Researcher: The target is a CS domain-containing protein from Mytilus, possibly just one domain of it: MAEKEEYTIPDAITEEISSKIVETYISIPGLEVKWKIPGIGTAELKNNCSVTPTFNTESLEVVAVVKKDNGVEHKYKYTVQKLPGEIIPSECSTKFKDDQITIVLKKANQSSWEVLLQRGLEQAK

The starting binder is a nanobody: EVQLLESGGGEVQPGGSLRLSCAASGFTIGSGRMSWYRQAPGKQREWVSHITSGGSTAYAESVKGRFTISRDNAKNTLYLQMSSLRAEDTAVYYCARLFLRRGRLEWVWGQGTLVTVKP

Where does it sit?

Modeller: On a surface of strands, loops and a little helix, including target Glu6 to Glu15, Tyr25 to Ser27, Lys97 to Gln100 and Gln118 to Lys125. Numbering is sequential along each chain, not an antibody scheme. All structures and binding changes here are computed, not measured.

Researcher: What does Leu100His+Leu105Tyr do in CDR3?

Modeller: Predicted binding is greatly reduced. Both leucines rest against target Ile13 and Tyr25, and larger, more polar rings may fit that greasy patch poorly. The variant has no reliable placement, so its contacts are unknown. The starting design remains our template, the best so far.

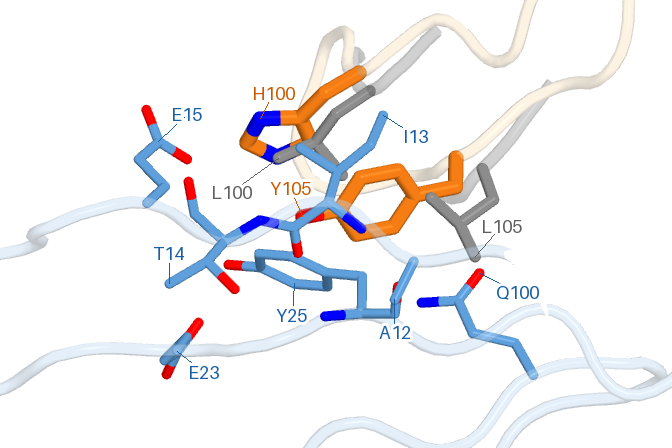
Leu100His+Leu105Tyr laid onto the earlier pose near target Ile13 and Tyr25, with old side chains gray, new ones orange and target residues blue. The close-ups each come from a single predicted structure, whose polar contacts are dashed; only those that persist from model to model count as bonds in the text.

Researcher: And Thr52Ser+Ala58Tyr, in CDR2?

Modeller: The modelled interaction gets stronger, and this becomes the template. Binder Ala58 has no steady contact, whereas tyrosine lies against target Gln123 and Lys125 and hydrogen-bonds to the Gln123 backbone. Binder Arg33 and Ser35 also gain contacts around target Asp11. Position 52 only grazes target Arg119 either way, so the ring's reach is the likelier cause, though it isn't isolated.

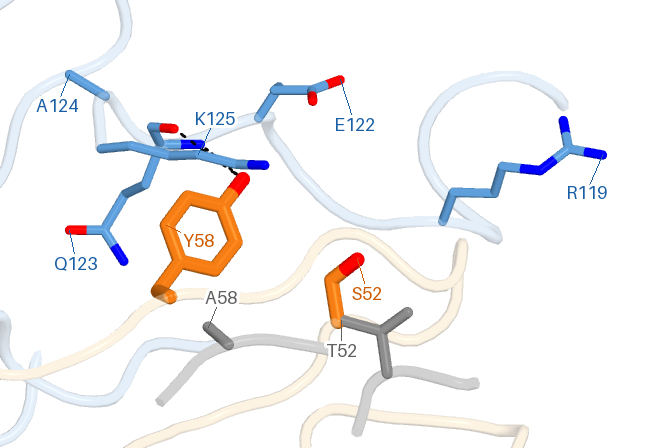
Thr52Ser+Ala58Tyr with target Arg119, Gln123 and Lys125.

Researcher: What about Ser53Thr+Leu98Ala, in CDR2 and CDR3?

Modeller: Predicted binding is sharply reduced, with no dependable pose. In the template, Ser53 hydrogen-bonds to the backbone of target Gln118 and Arg119, while binder Leu98 covers target Asp11 and Ile13. Threonine might crowd the helix, or alanine might leave a hollow.

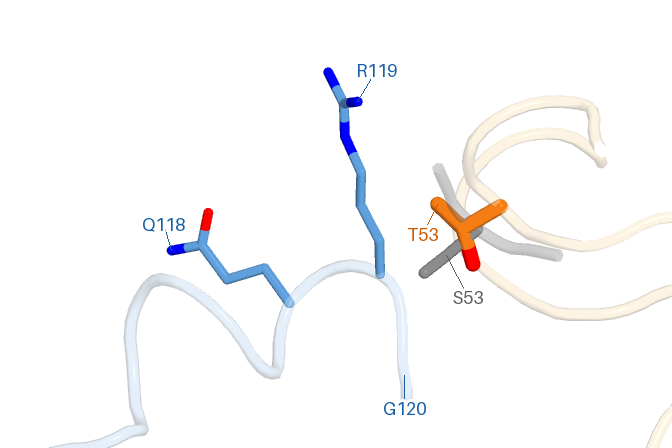
Ser53Thr beside target Gln118 and Arg119.

Researcher: Gly54Ser+Arg104Leu, in the same loops?

Modeller: The modelled interaction gets much weaker, and the binder's placement becomes uncertain. Binder Gly54 only brushes target Arg119, as binder Arg104 does target Gln100, so these contacts don't explain the loss.

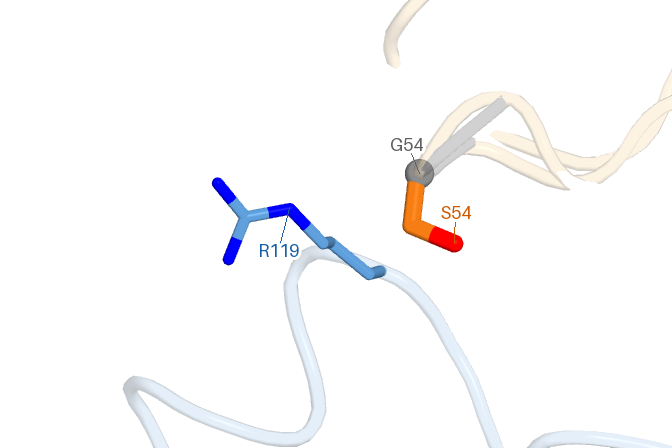
Gly54Ser laid onto the earlier pose beside target Arg119.

Researcher: How does Leu105Met fare alone?

Modeller: Predicted binding is greatly reduced, leaving no trustworthy pose. Binder Leu105 nestles among target Ile13, Tyr25, Ile26, Ser27 and Gln100, with a backbone hydrogen bond to that glutamine. Methionine is also hydrophobic, but unbranched and more flexible, which suggests that shape matters here.

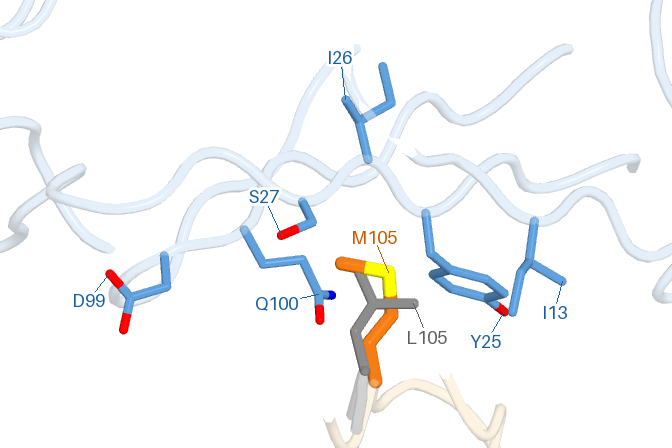
Leu105Met among target Ile13, Tyr25, Ser27 and Gln100.

Researcher: And Ser56Gly+Leu100Ile, in CDR2 and CDR3?

Modeller: The modelled interaction is far weaker, and the new contacts can't be read reliably. Glycine removes the hydroxyl of binder Ser56, which hydrogen-bonds to target Glu122. Isoleucine moves the branch point of a side chain lying against target Ile13, Glu15 and Tyr25. Either could be responsible.

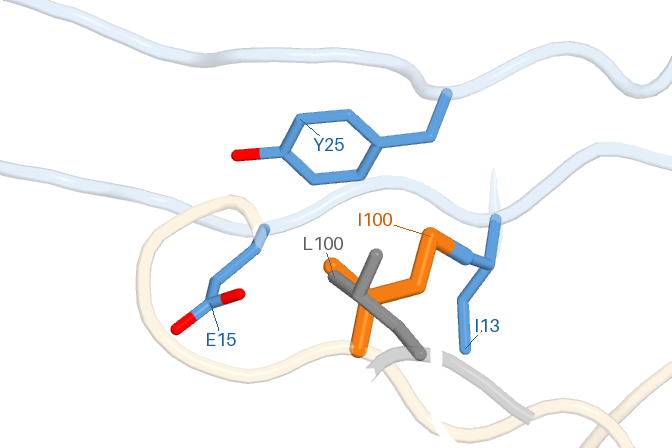
Leu100Ile with target Ile13, Glu15 and Tyr25.

Researcher: What happens with Ser52Thr+Trp107Arg?

Modeller: Predicted binding is heavily reduced, without a settled pose. Threonine merely restores the starting residue near target Arg119. Suspicion therefore falls on losing CDR3's Trp107, which covers target Asp11 and Ser27 and hydrogen-bonds to the serine. A flexible, charged arginine may replace that ring poorly.

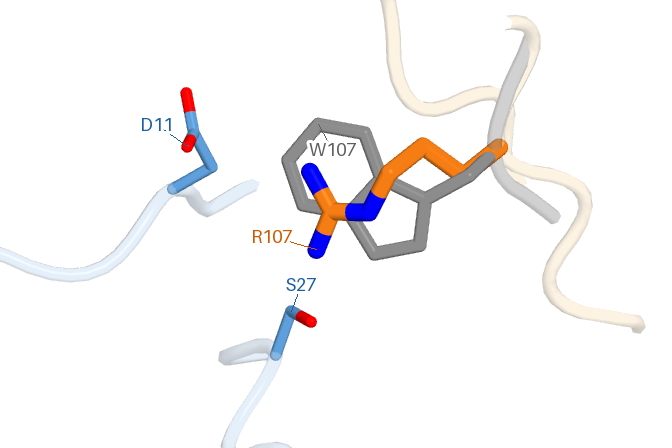
Trp107Arg laid onto the earlier pose near target Asp11 and Ser27.

Researcher: Phe99Ser+Leu105Ile, both in CDR3?

Modeller: This gives a much weaker modelled interaction and no clear placement. Binder Phe99 hardly meets target Ile13, though it might support its own loop. Isoleucine could also disturb leucine's fit against target Tyr25 to Ser27. The effects can't be separated.

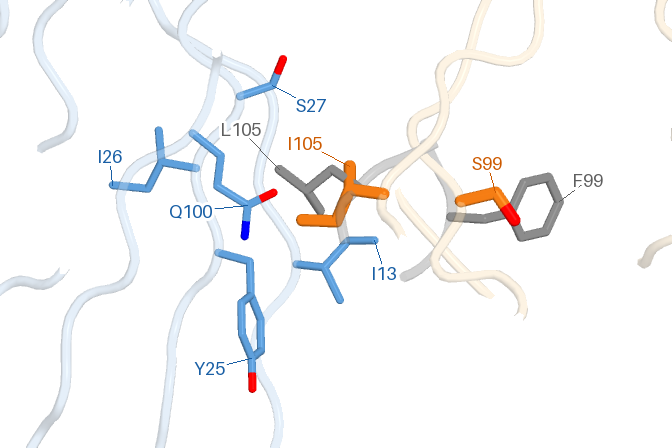
Phe99Ser+Leu105Ile laid onto the earlier pose near target Ile13, Tyr25 and Ser27.

Researcher: What about Arg33Leu+Ser53Ala, in CDR1 and CDR2?

Modeller: Predicted binding is greatly improved, and both swaps join the template. Leucine gives up arginine's salt bridge to target Asp11 and its hydrogen bond to the target Pro10 backbone, but still touches Asp11. Alanine loses serine's hydrogen bonds while staying against target Arg119.

Meanwhile, binder His50 gains contact with Asp11, and binder Gly54 bonds backbone to backbone with Arg119. Smaller side chains may let the surfaces settle together, though neither swap can be credited alone.

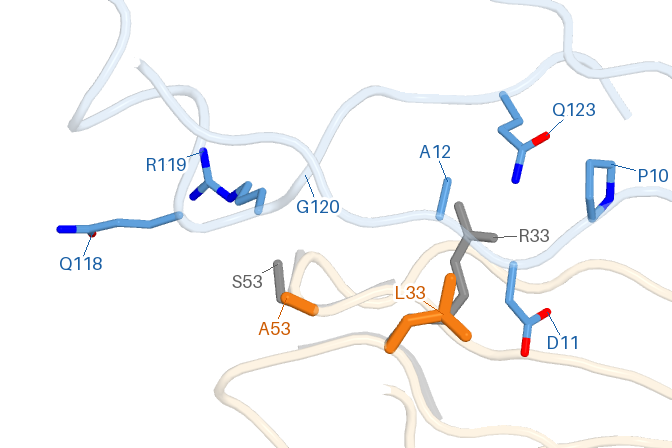
Arg33Leu+Ser53Ala with target Pro10, Asp11, Gln118 and Arg119.

Researcher: And Leu98Val?

Modeller: The modelled interaction becomes far weaker, with no credible pose. Valine is a carbon shorter and probably can't fill the space leucine occupies against target Asp11 and Ile13. That also fits the earlier design with alanine here.

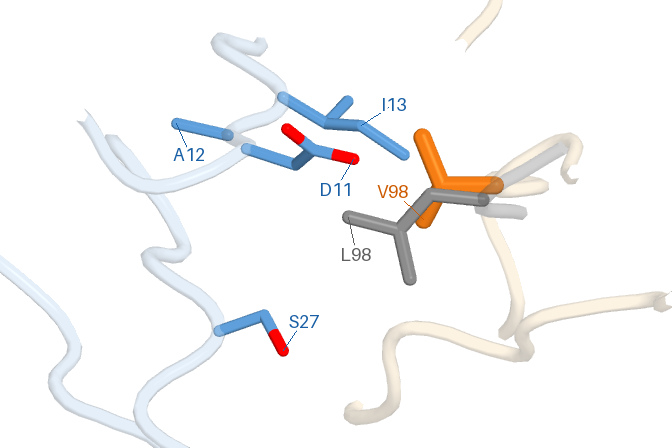
Leu98Val laid onto the earlier pose near target Asp11 and Ile13.

Researcher: What does Trp107Tyr do?

Modeller: Predicted binding is improved, making this the template. Tyrosine keeps tryptophan's packing and its hydrogen bond to target Ser27, and adds one to target Asp11. A ring tipped with a hydroxyl seems well suited to these polar partners. Elsewhere, binder Leu98 reaches target Ala12 and binder Arg104 engages target Lys97 and Asp98, although binder His50 loses its packing against Asp11.

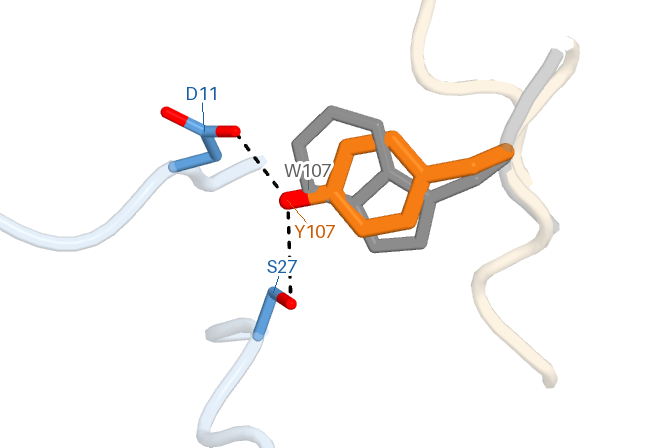
Trp107Tyr beside target Asp11 and Ser27.

Researcher: How about Tyr58Phe+Leu105Ile?

Modeller: The modelled interaction gets weaker. Phenylalanine keeps the ring packing but, lacking a hydroxyl, loses the template's hydrogen bonds to target Glu122 and the Gln123 backbone. Isoleucine keeps its backbone bond but no longer presses against target Ile13 or Gln100. Both losses may contribute.

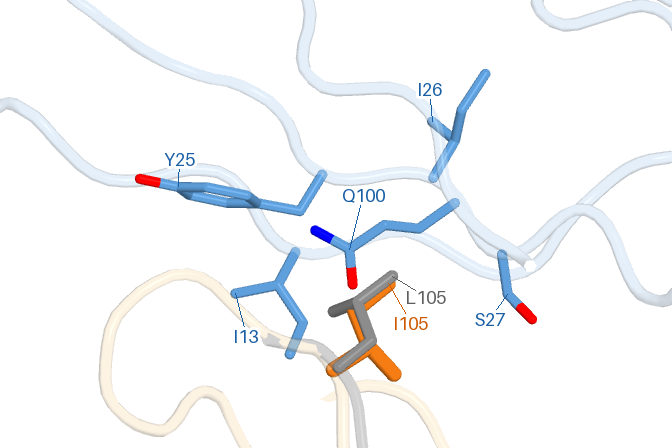
Leu105Ile among target Ile13, Tyr25 and Gln100.

Researcher: And Leu105Ala by itself?

Modeller: Predicted binding is reduced. The backbone hydrogen bond to target Gln100 survives, but all of leucine's packing disappears, so the side chain's bulk appears to matter. Methionine's larger loss comes on a different template, so the two aren't directly comparable.

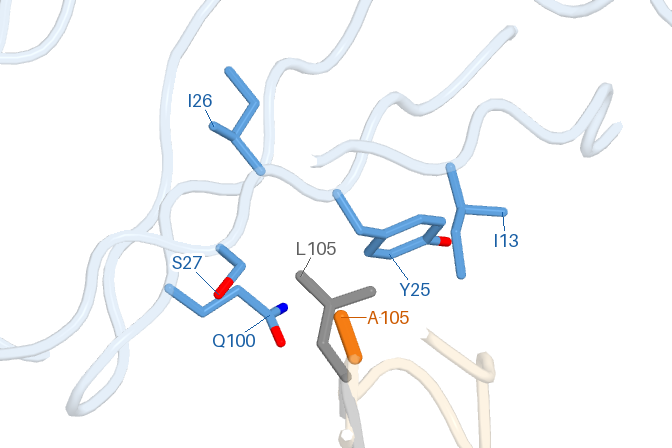
Leu105Ala with target Ile13, Tyr25, Ser27 and Gln100.

Researcher: Gly54Ala+Tyr58Leu, in CDR2?

Modeller: That weakens the modelled interaction. Alanine touches target Arg119 but loses glycine's backbone bond to it. Leucine retains only packing with target Gln123, giving up target Ile9, Lys125 and tyrosine's hydrogen bonds. New framework contacts, including binder Trp47 with target Asp11, apparently don't compensate.

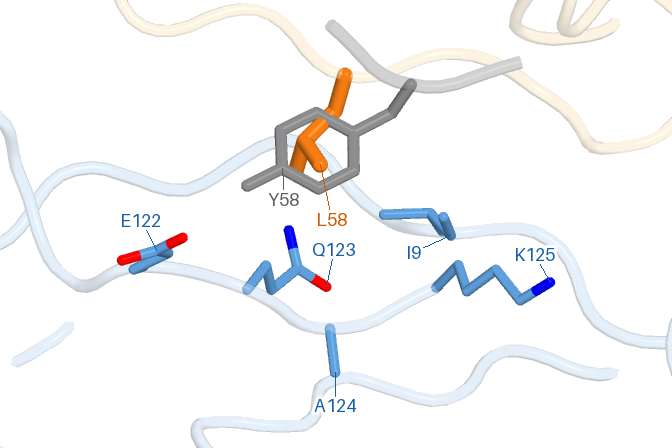
Tyr58Leu near target Ile9, Glu122, Gln123 and Lys125.

Researcher: What comes of Gly103Asn, in CDR3?

Modeller: Predicted binding is essentially unchanged, so the template keeps glycine. Asparagine preserves the backbone bonds to target Lys97 and Gln100, and adds packing and a hydrogen bond with target Tyr25. However, binder Arg104 loses its hold on target Lys97 and Asp98, perhaps cancelling the gain.

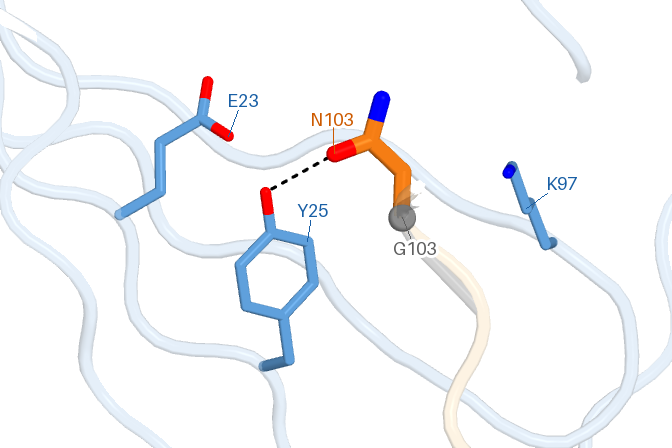
Gly103Asn with target Glu23, Tyr25 and Lys97.

Researcher: And Ser35Thr, in CDR1?

Modeller: The modelled interaction stays about the same, and serine is retained. Threonine trades serine's hydrogen bond to target Asp11 for packing, while binder His50 loses contact with target Ile9. That particular bond seems dispensable, perhaps because the aspartate has other partners.

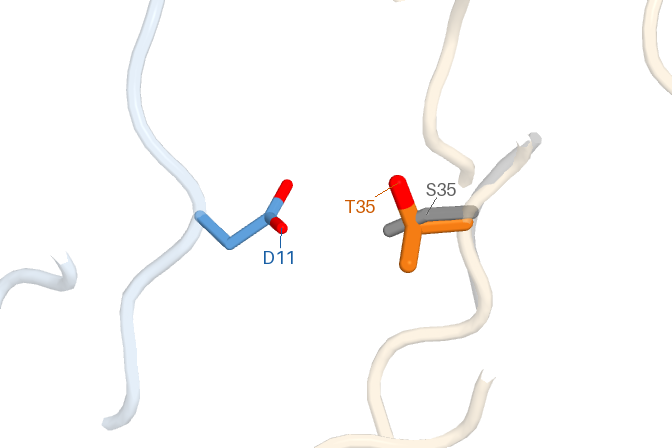
Ser35Thr beside target Asp11.

Researcher: What about Leu100Phe+Leu105Ile?

Modeller: Predicted binding is greatly reduced. Phenylalanine keeps contact with target Ile13 and Tyr25 and adds Glu15, but isoleucine loses target Ile13, Ile26 and the backbone bond to Gln100. Binder Gly54 and Gly103 also lose backbone bonds to target Arg119 and Gln100, respectively, suggesting that the pair unsettles the wider interface.

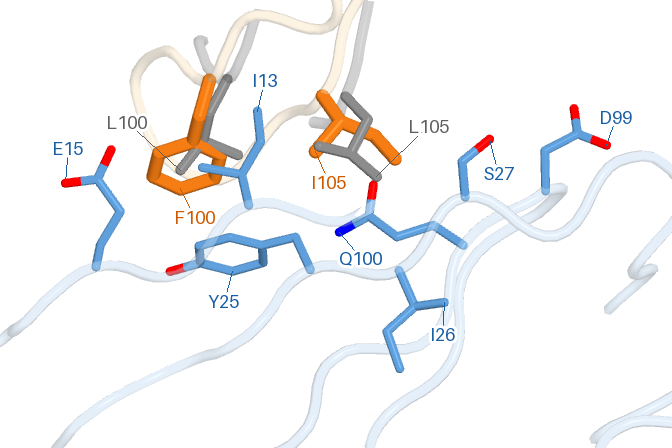
Leu100Phe+Leu105Ile among target Ile13, Glu15, Tyr25 and Gln100.

Researcher: And Leu33Trp+Tyr107Leu?

Modeller: The modelled interaction gets weaker. Tryptophan lies against target Gln123 instead of Asp11, and leucine keeps none of tyrosine's contacts with target Asp11 and Ser27. Despite some gains elsewhere, binder Ser35, Tyr37 and His50 all lose their hydrogen bonds to Asp11. Added bulk, the missing phenol ring or both may disrupt that network.

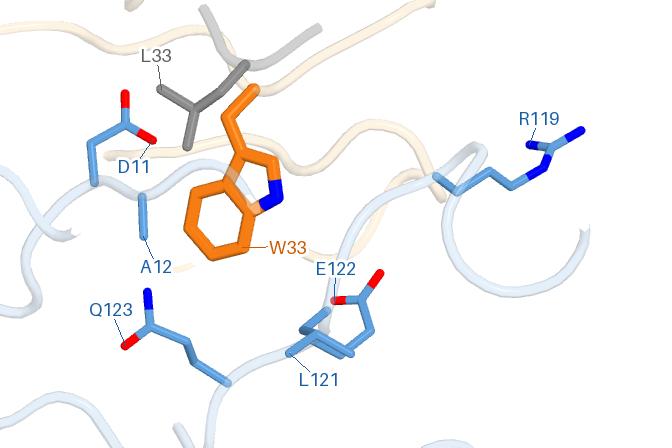
Leu33Trp with target Asp11, Glu122 and Gln123.

Researcher: Which design is best overall?

Modeller: The one carrying Arg33Leu+Thr52Ser+Ser53Ala+Ala58Tyr+Trp107Tyr, with predicted binding greatly improved over the start: EVQLLESGGGEVQPGGSLRLSCAASGFTIGSGLMSWYRQAPGKQREWVSHISAGGSTYYAESVKGRFTISRDNAKNTLYLQMSSLRAEDTAVYYCARLFLRRGRLEYVWGQGTLVTVKP

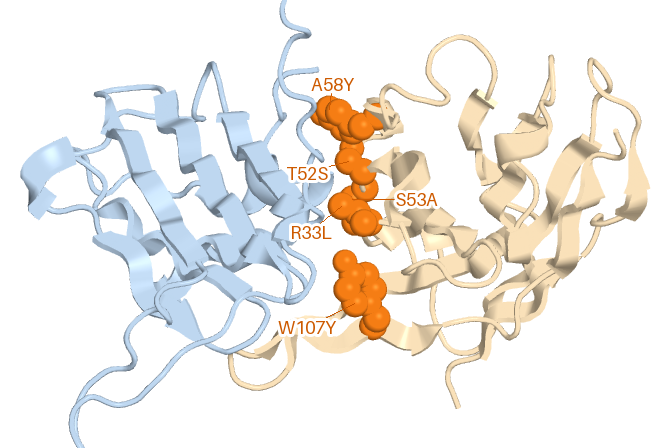
The final complex, with the target pale blue, the binder pale orange and side chains that differ from the start as orange spheres.

Researcher: What does this target want from a binder?

Modeller: The predictions favor leucines at binder positions 98, 100 and 105, fitted around target Ile13. They favor tyrosines at binder 58 and 107, combining ring packing with hydrogen bonds, the former to target Glu122 and Gln123 and the latter to target Asp11 and Ser27.

In the best model, Asp11 also takes hydrogen bonds from binder Ser35, Tyr37 and His50 and needs no salt bridge. Binder Leu33 and Ala53 are favored as a pair, with small residues at 53 and 54 lying against target Arg119.

The predictions argue against resizing or reshaping the CDR3 leucines, even conservatively, and against replacing those tyrosines, though the evidence against replacements at 58, 100 and 107 comes from paired swaps. Asparagine at binder 103 and threonine at 35 are tolerated but bring no predicted gain.